The target was a bacterial protein containing a type-2 cupin domain, and the sequence used may cover only that domain.

Target sequence: MQTGHLLTPLPPAGPDEALDTLLARGGVRIERIVSFGQASPEGFWYDQAEDEFVVLLSGAATLRFDDGREVQLTPGVWVDIPAHCRHRVEATAAGEPTVWLAVFWPAEAGEAEADQTDRTT

Its binding site spanned several strands and the neighbouring loops, and the design placed against it was a 70-residue minibinder.

Starting binder sequence: QLVDKFPWGEYPPKARMIALLMVRYEGSKRIARQVAVEQGLPRDDFDEYAKLGREAYDRYLAFAAEEAAQ

Here is the predicted structure of the unmutated complex.
Amino acid sequence: MQTGHLLTPLPPAGPDEALDTLLARGGVRIERIVSFGQASPEGFWYDQAEDEFVVLLSGAATLRFDDGREVQLTPGVWVDIPAHCRHRVEATAAGEPTVWLAVFWPAEAGEAEADQTDRTT
Amino acid sequence: QLVDKFPWGEYPPKARMIALLMVRYEGSKRIARQVAVEQGLPRDDFDEYAKLGREAYDRYLAFAAEEAAQ
């Protein structure tokens, strides 16, 4: 059995986001991500094969989705990001660390097909 | 291009892949990991070679900065 604290200690600020795998078991992966102002480069979109649940624990961030929606994340805001739902990090707070908890698990074989609109008429 | 002049052959292929992805994605380790995994690199292999990949990236930046000063 292991225990820890997501908000203390944080690693020192640096050029990289800090990426810590907290648990990888039974197909589930749980990570703490700490951003220090990083954002997605122009033109980059995540298009990941796994389902994701992400919650912001400290700091602030903005996610942008392929359909044009933006989500402002403040502490306690969570987002469900299905497999292949294209998204990017528009911004993370410049003056403080931003702490995310992300949970990833495998998409089911038919999950991408469930996003399709069936218009057979 | 400067990226072609750097001696990447000094690094194992997996570390080189990570470093080149970091060059492409403005030094982002998180994005390099995502793209590497999408291209078939197992996460354990990324974790194993990430430190060496970062070292190669840092050396490339130093090399590129020295070339720009000439």

The target's strands supplied Leu19, Arg29, Glu31 and Ile33. Its loops supplied a largely nonpolar patch of Pro41, Phe44 and Tyr46, along with the acids Asp16, Glu17, Asp47 and Glu50. The binder faced this surface with its second and third helices and the loop preceding the second. All structures and changes in binding were computed, and none was checked by experiment.

## Variant 1: R30M

Binder Arg30, in the second helix, formed a salt bridge with target Glu17 and lay against Leu19 and Ile33. Following R30M, the complex was predicted to be less stable, and the starting design remained the current lead. Methionine touched all three target residues but could not pair with the acid, suggesting that the charge mattered as well as the packing.

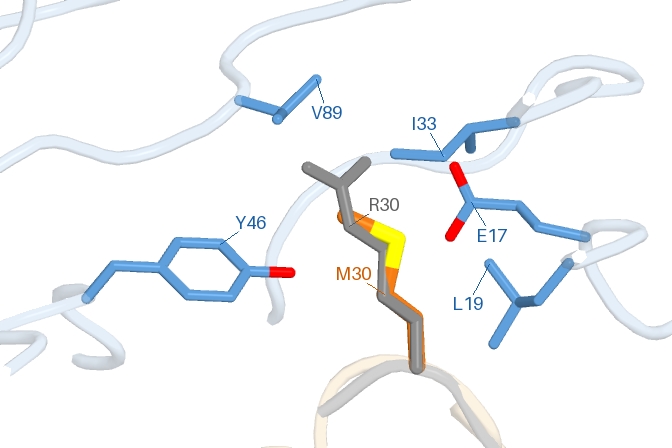
R30M near target Glu17, Leu19 and Ile33, with the old side chain gray, the new one orange and target residues blue. Throughout, dashed lines are the polar contacts of just the one model drawn; the description keeps to bonds found in a majority of the models.

## Variant 2: I31M

Next along the helix, binder Ile31 rested on target Pro41, Phe44 and Tyr46. The computed effect of I31M on affinity was detrimental, and the swap was dropped. Methionine kept the same partners, while binder Ser28 and Arg30 gained contact with target Pro41 and Tyr46, respectively. Branched isoleucine may have fitted the patch better than a longer, more flexible chain.

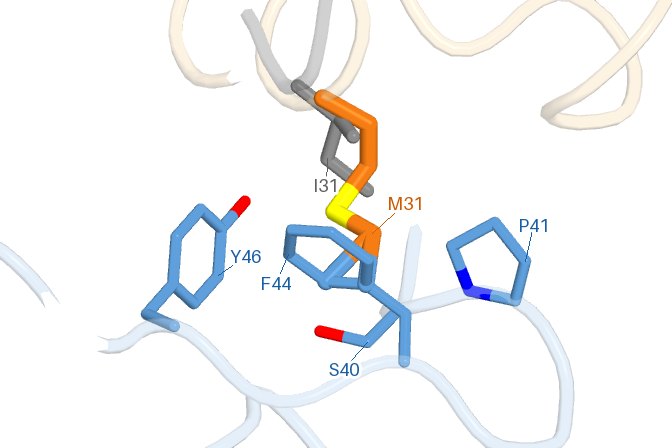
I31M beside target Pro41, Phe44 and Tyr46.

## Variant 3: E26G

Glu26, in the binder's loop, leaned on target Pro41. With E26G, affinity was expected to increase, and this variant became the current lead. Glycine made no lasting contact with the target, but binder Gln34 now reached target Gln48. A small shift in the binder's seating may have helped, though the contacts gave no clear explanation.

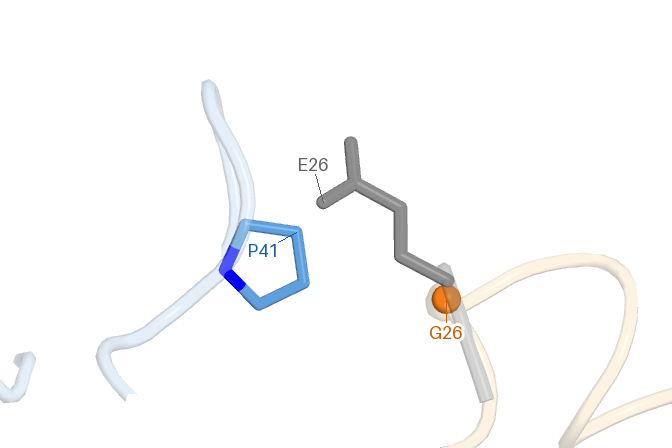
E26G beside target Pro41.

## Variant 4: R43D

Binder Arg43, in the third helix, paired with target Glu50 and lay against target Arg29 despite their like charges. Following R43D, the binder was predicted to bind far less tightly, so arginine stayed. Aspartate put a negative charge near Glu50, and binder Gln34 lost touch with target Gln48. Turning an attraction into a repulsion probably accounted for much of the loss.

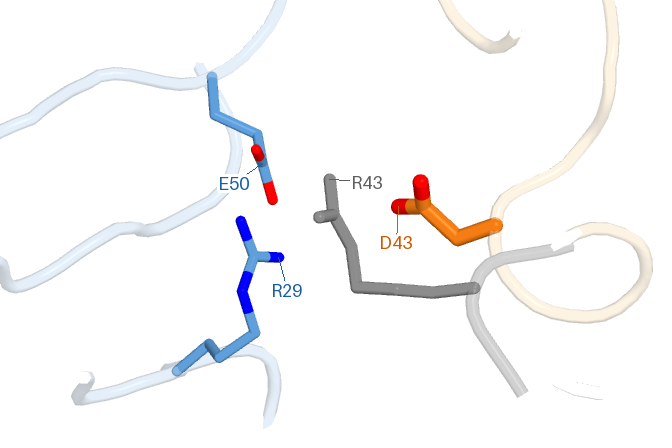
R43D with target Arg29 and Glu50.

## Variant 5: G27Y

Gly27, in the binder's loop, only grazed target Asp16. The modelled binding outlook for G27Y was strongly negative, and the current lead stood. The variant could not be placed reliably on the target, so its contacts were unknown. The loop may have lacked room for a ring, or needed a backbone shape that glycine adopts more easily.

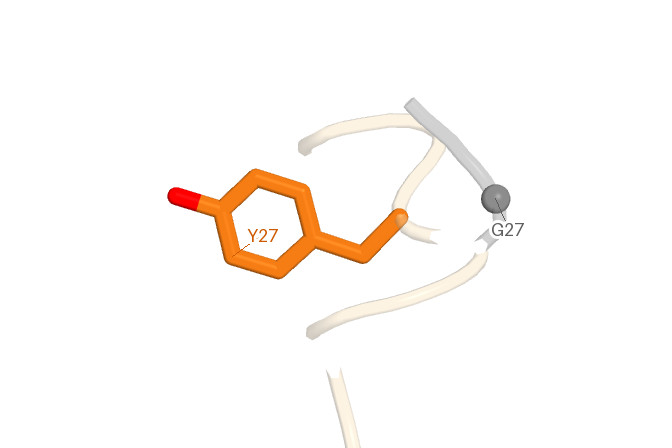
G27Y, with no target residue close enough to be drawn.

## Variant 6: G26E and K29L

Binder Gly26 had no stable partner, while Lys29, in the second helix, touched target Leu19 and hydrogen-bonded through its backbone to Asp16. With G26E and K29L, predicted binding improved, and both swaps entered the current lead. The restored Glu26 met target Pro41 again, and Leu29 kept the backbone bond but lost the Leu19 contact. This variant alone could not apportion the gain between the swaps.

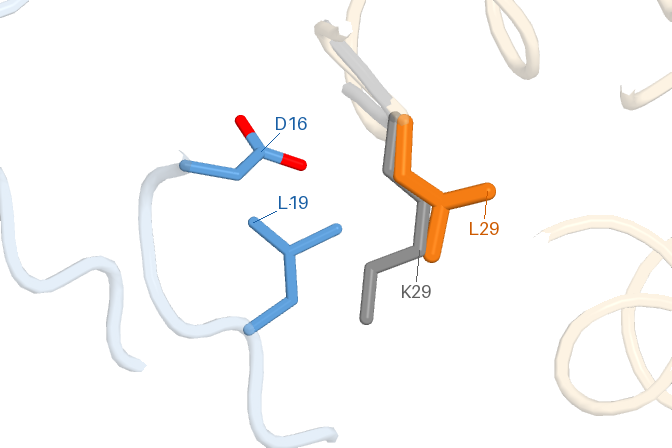
K29L near target Asp16 and Leu19.

## Variant 7: S28R and L29H

Ser28, in the binder's loop, brushed target Asp16, to which the backbone of binder Leu29 was bonded. Following S28R and L29H, the modelled complex was less stable, and neither swap was kept. Yet Arg28 formed salt bridges with target Asp16 and Glu17, touched Gln38 and hydrogen-bonded to the Ala39 backbone. His29 preserved the backbone bond, and binder Val35 reached target Phe44. These richer contacts did not explain the decline.

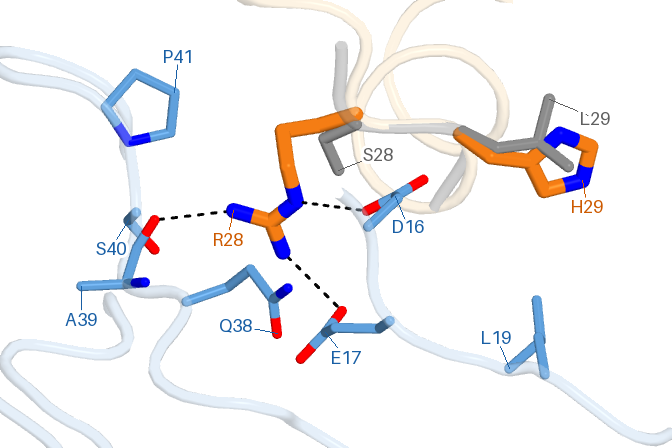
S28R and L29H among target Asp16, Glu17, Gln38 and Ala39.

## Variant 8: E38N

Binder Glu38, in the second helix, made only glancing contact with target Asp47 and Gln48. The predicted effect of E38N on affinity was beneficial, and the swap was carried forward. Asparagine formed a hydrogen bond to the Asp47 backbone. A neutral amide able to donate such a bond probably suited this acidic loop better than another carboxylate.

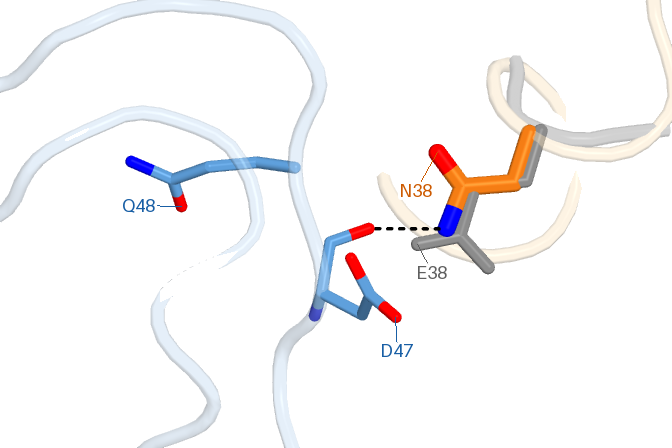
E38N beside target Asp47 and Gln48.

## Variant 9: I31K and R43D

Binder Ile31 covered target Pro41, Phe44 and Tyr46, while binder Arg43 met target Arg29 and Glu50. With I31K and R43D together, affinity was expected to fall sharply, and both were discarded. No dependable bound arrangement emerged. R43D had already been very damaging alone, so the cost of lysine on the nonpolar patch, though plausible, could not be established.

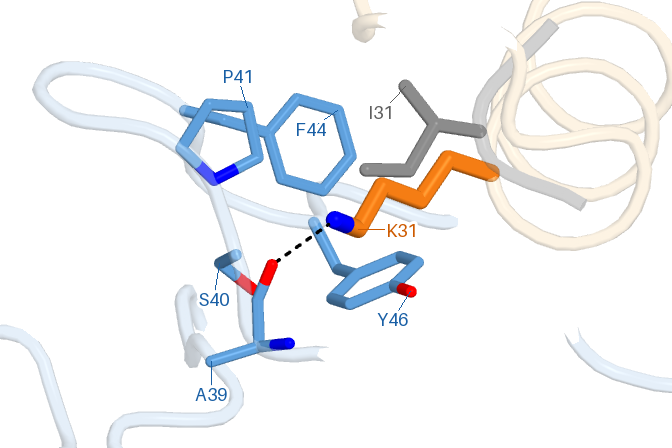
I31K against target Pro41, Phe44 and Tyr46.

## Variant 10: R33P

Binder Arg33, within the second helix, formed a salt bridge with target Glu31. Following R33P, the binder was predicted to hold the target far less tightly, and the current lead was unchanged. The variant's position on the target was uncertain. Proline removed the charge and, lacking a backbone amide hydrogen, probably disturbed the helix that carried much of the interface.

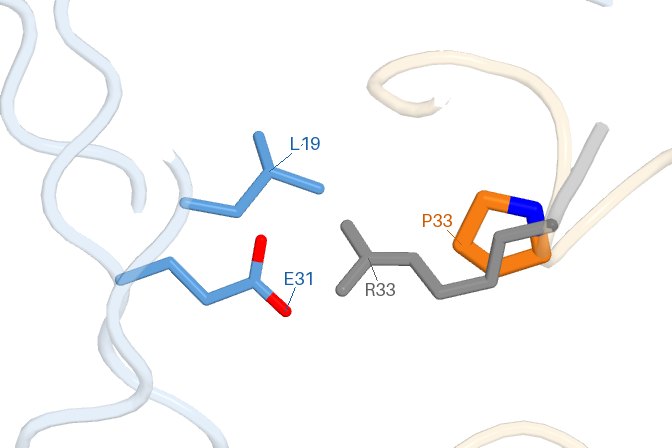
R33P laid onto the earlier design's pose, near target Leu19 and Glu31.

## Variant 11: Y25R and E26R

In the binder's loop, Tyr25 lay against target Phe44 and Glu26 against target Pro41. The computed binding outlook for Y25R with E26R was negative, and the pair was set aside. Arg25 scarcely reached Phe44, and Arg26 found no consistent partner. Two long cations seemed poorly matched to these nonpolar rings, although neither swap could be blamed alone.

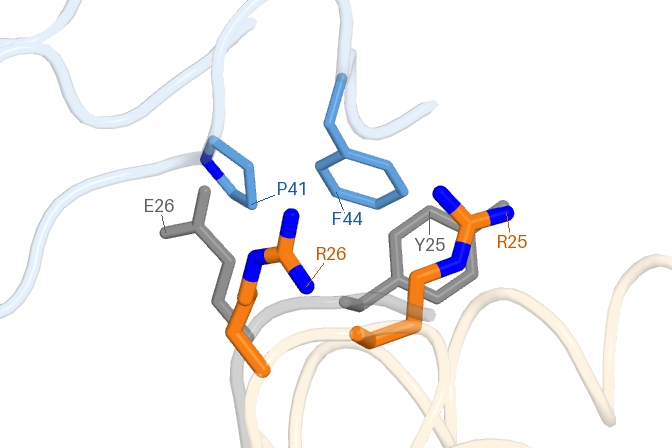
Y25R and E26R near target Pro41 and Phe44.

## Variant 12: S28N and Q34S

Binder Ser28 lightly touched target Asp16, and Gln34, in the second helix, rested on target Tyr46 and Gln48. With S28N and Q34S, predicted binding held about steady, and the current lead was retained. Asn28 hydrogen-bonded to the backbone of target Ala39, while Ser34 kept only Tyr46. Nearby packing increased, but binder Leu29 and Arg30 lost their respective hydrogen bonds to target Asp16 and Tyr46. Gains and losses may have cancelled.

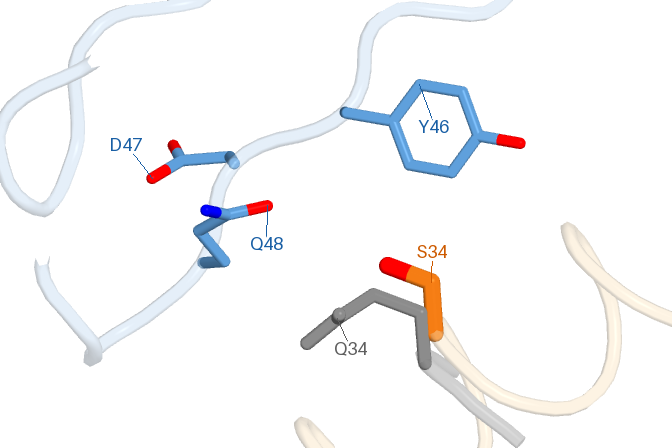
Q34S beside target Tyr46, Asp47 and Gln48.

## Variant 13: E26G

Binder Glu26 still leaned on target Pro41, now in a design carrying Leu29 and Asn38. Following E26G, the complex was predicted to be about equally stable, so glutamate stayed. Glycine again gave up the Pro41 contact. Its earlier benefit apparently depended on the surrounding sequence, and this result pointed to K29L as the likelier source of the gain in variant 6.

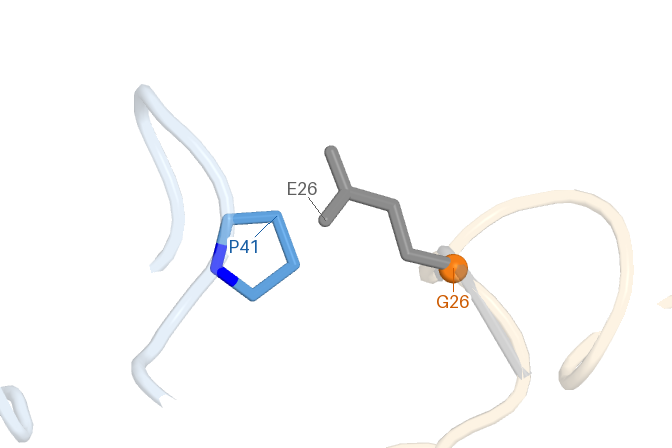
E26G next to target Pro41.

## Variant 14: S28A

Binder Ser28 had only its marginal contact with target Asp16. The computed effect of S28A on affinity was strongly detrimental, and serine was kept. Alanine grazed Asp16 much as before, but binder Glu26 left target Pro41, and binder Arg30 lost its hydrogen bond to target Tyr46. The serine hydroxyl may have organized the turn into the helix, since the lost contacts alone hardly explained so large a drop.

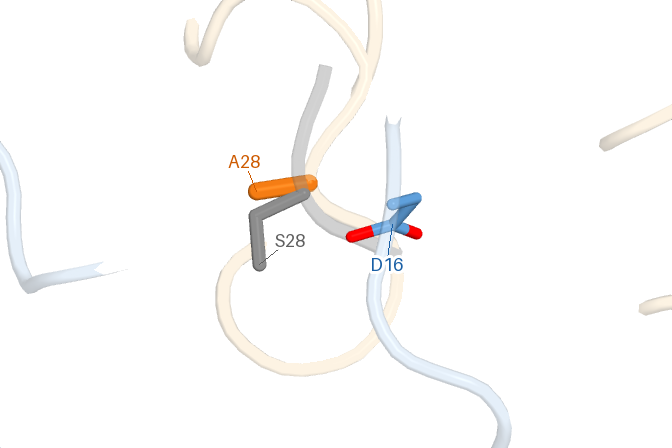
S28A beside target Asp16.

## Variant 15: Y25F and R54K

Binder Tyr25 touched target Phe44, and Arg54, in the third helix, formed a salt bridge with target Asp16. After Y25F and R54K, affinity was expected to stay roughly the same, and neither swap was adopted. Phenylalanine preserved the ring contact, whereas lysine had no lasting partner. Unless the swaps offset each other, both the tyrosine hydroxyl and this salt bridge appeared dispensable.

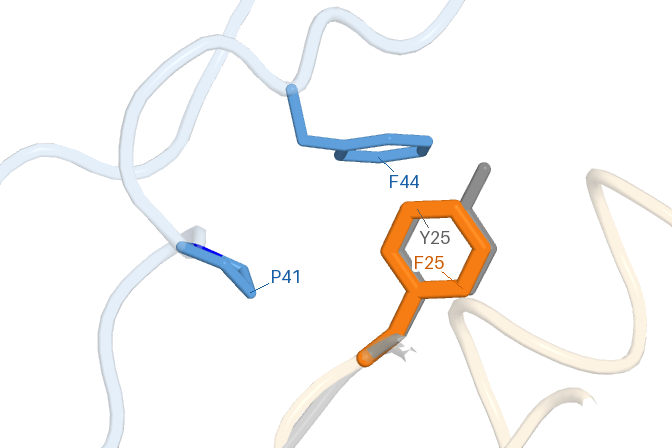
Y25F near target Pro41 and Phe44.

## Variant 16: Q34R

Binder Gln34 lay across target Tyr46 and Gln48. Following Q34R, the binder was predicted to bind far less tightly, and the swap was rejected. Arginine kept both contacts and added a salt bridge with target Glu50, so the contacts did not account for the loss. One possibility was crowding or repulsion near binder Arg43, which already paired with that acid.

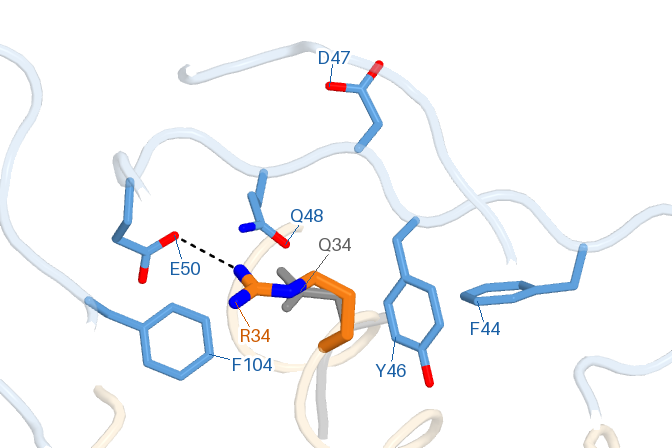
Q34R among target Tyr46, Gln48 and Glu50.

## What the predictions favored

The best design overall was variant 8, which differed from the start by K29L and E38N. It was predicted to bind far better than the starting design, with a confidently modelled interface.

Final binder sequence: QLVDKFPWGEYPPKARMIALLMVRYEGSLRIARQVAVNQGLPRDDFDEYAKLGREAYDRYLAFAAEEAAQ

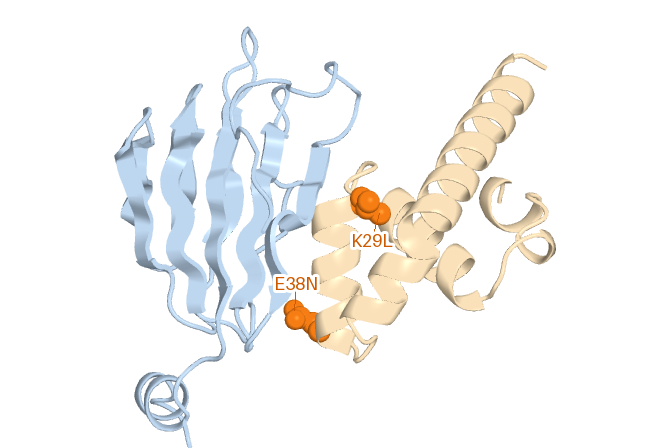
The whole final complex, with the target pale blue, the binder pale orange and the side chains that differ from the start as orange spheres.

The predictions favored a binder that combined nonpolar packing with arginines placed opposite particular acids. Branched Ile31 suited the target's Pro41, Phe44 and Tyr46 patch, apparently supported by an aromatic ring at binder position 25. Binder Arg30 and Arg43 paired with target Glu17 and Glu50. Binder Arg33 paired with target Glu31, although its charge was never tested apart from its helical backbone.

Around this core, the binder did best with glycine at 27, serine at 28, leucine at 29, glutamine at 34 and asparagine at 38, while positions 26 and 54 seemed more tolerant. The changes to avoid were methionine at 30 or 31, an acid at 38 or 43, a bulky ring at 27, alanine at 28, proline at 33 and arginine at 34. Although the site was acidic, neither variant that added salt bridges improved predicted binding.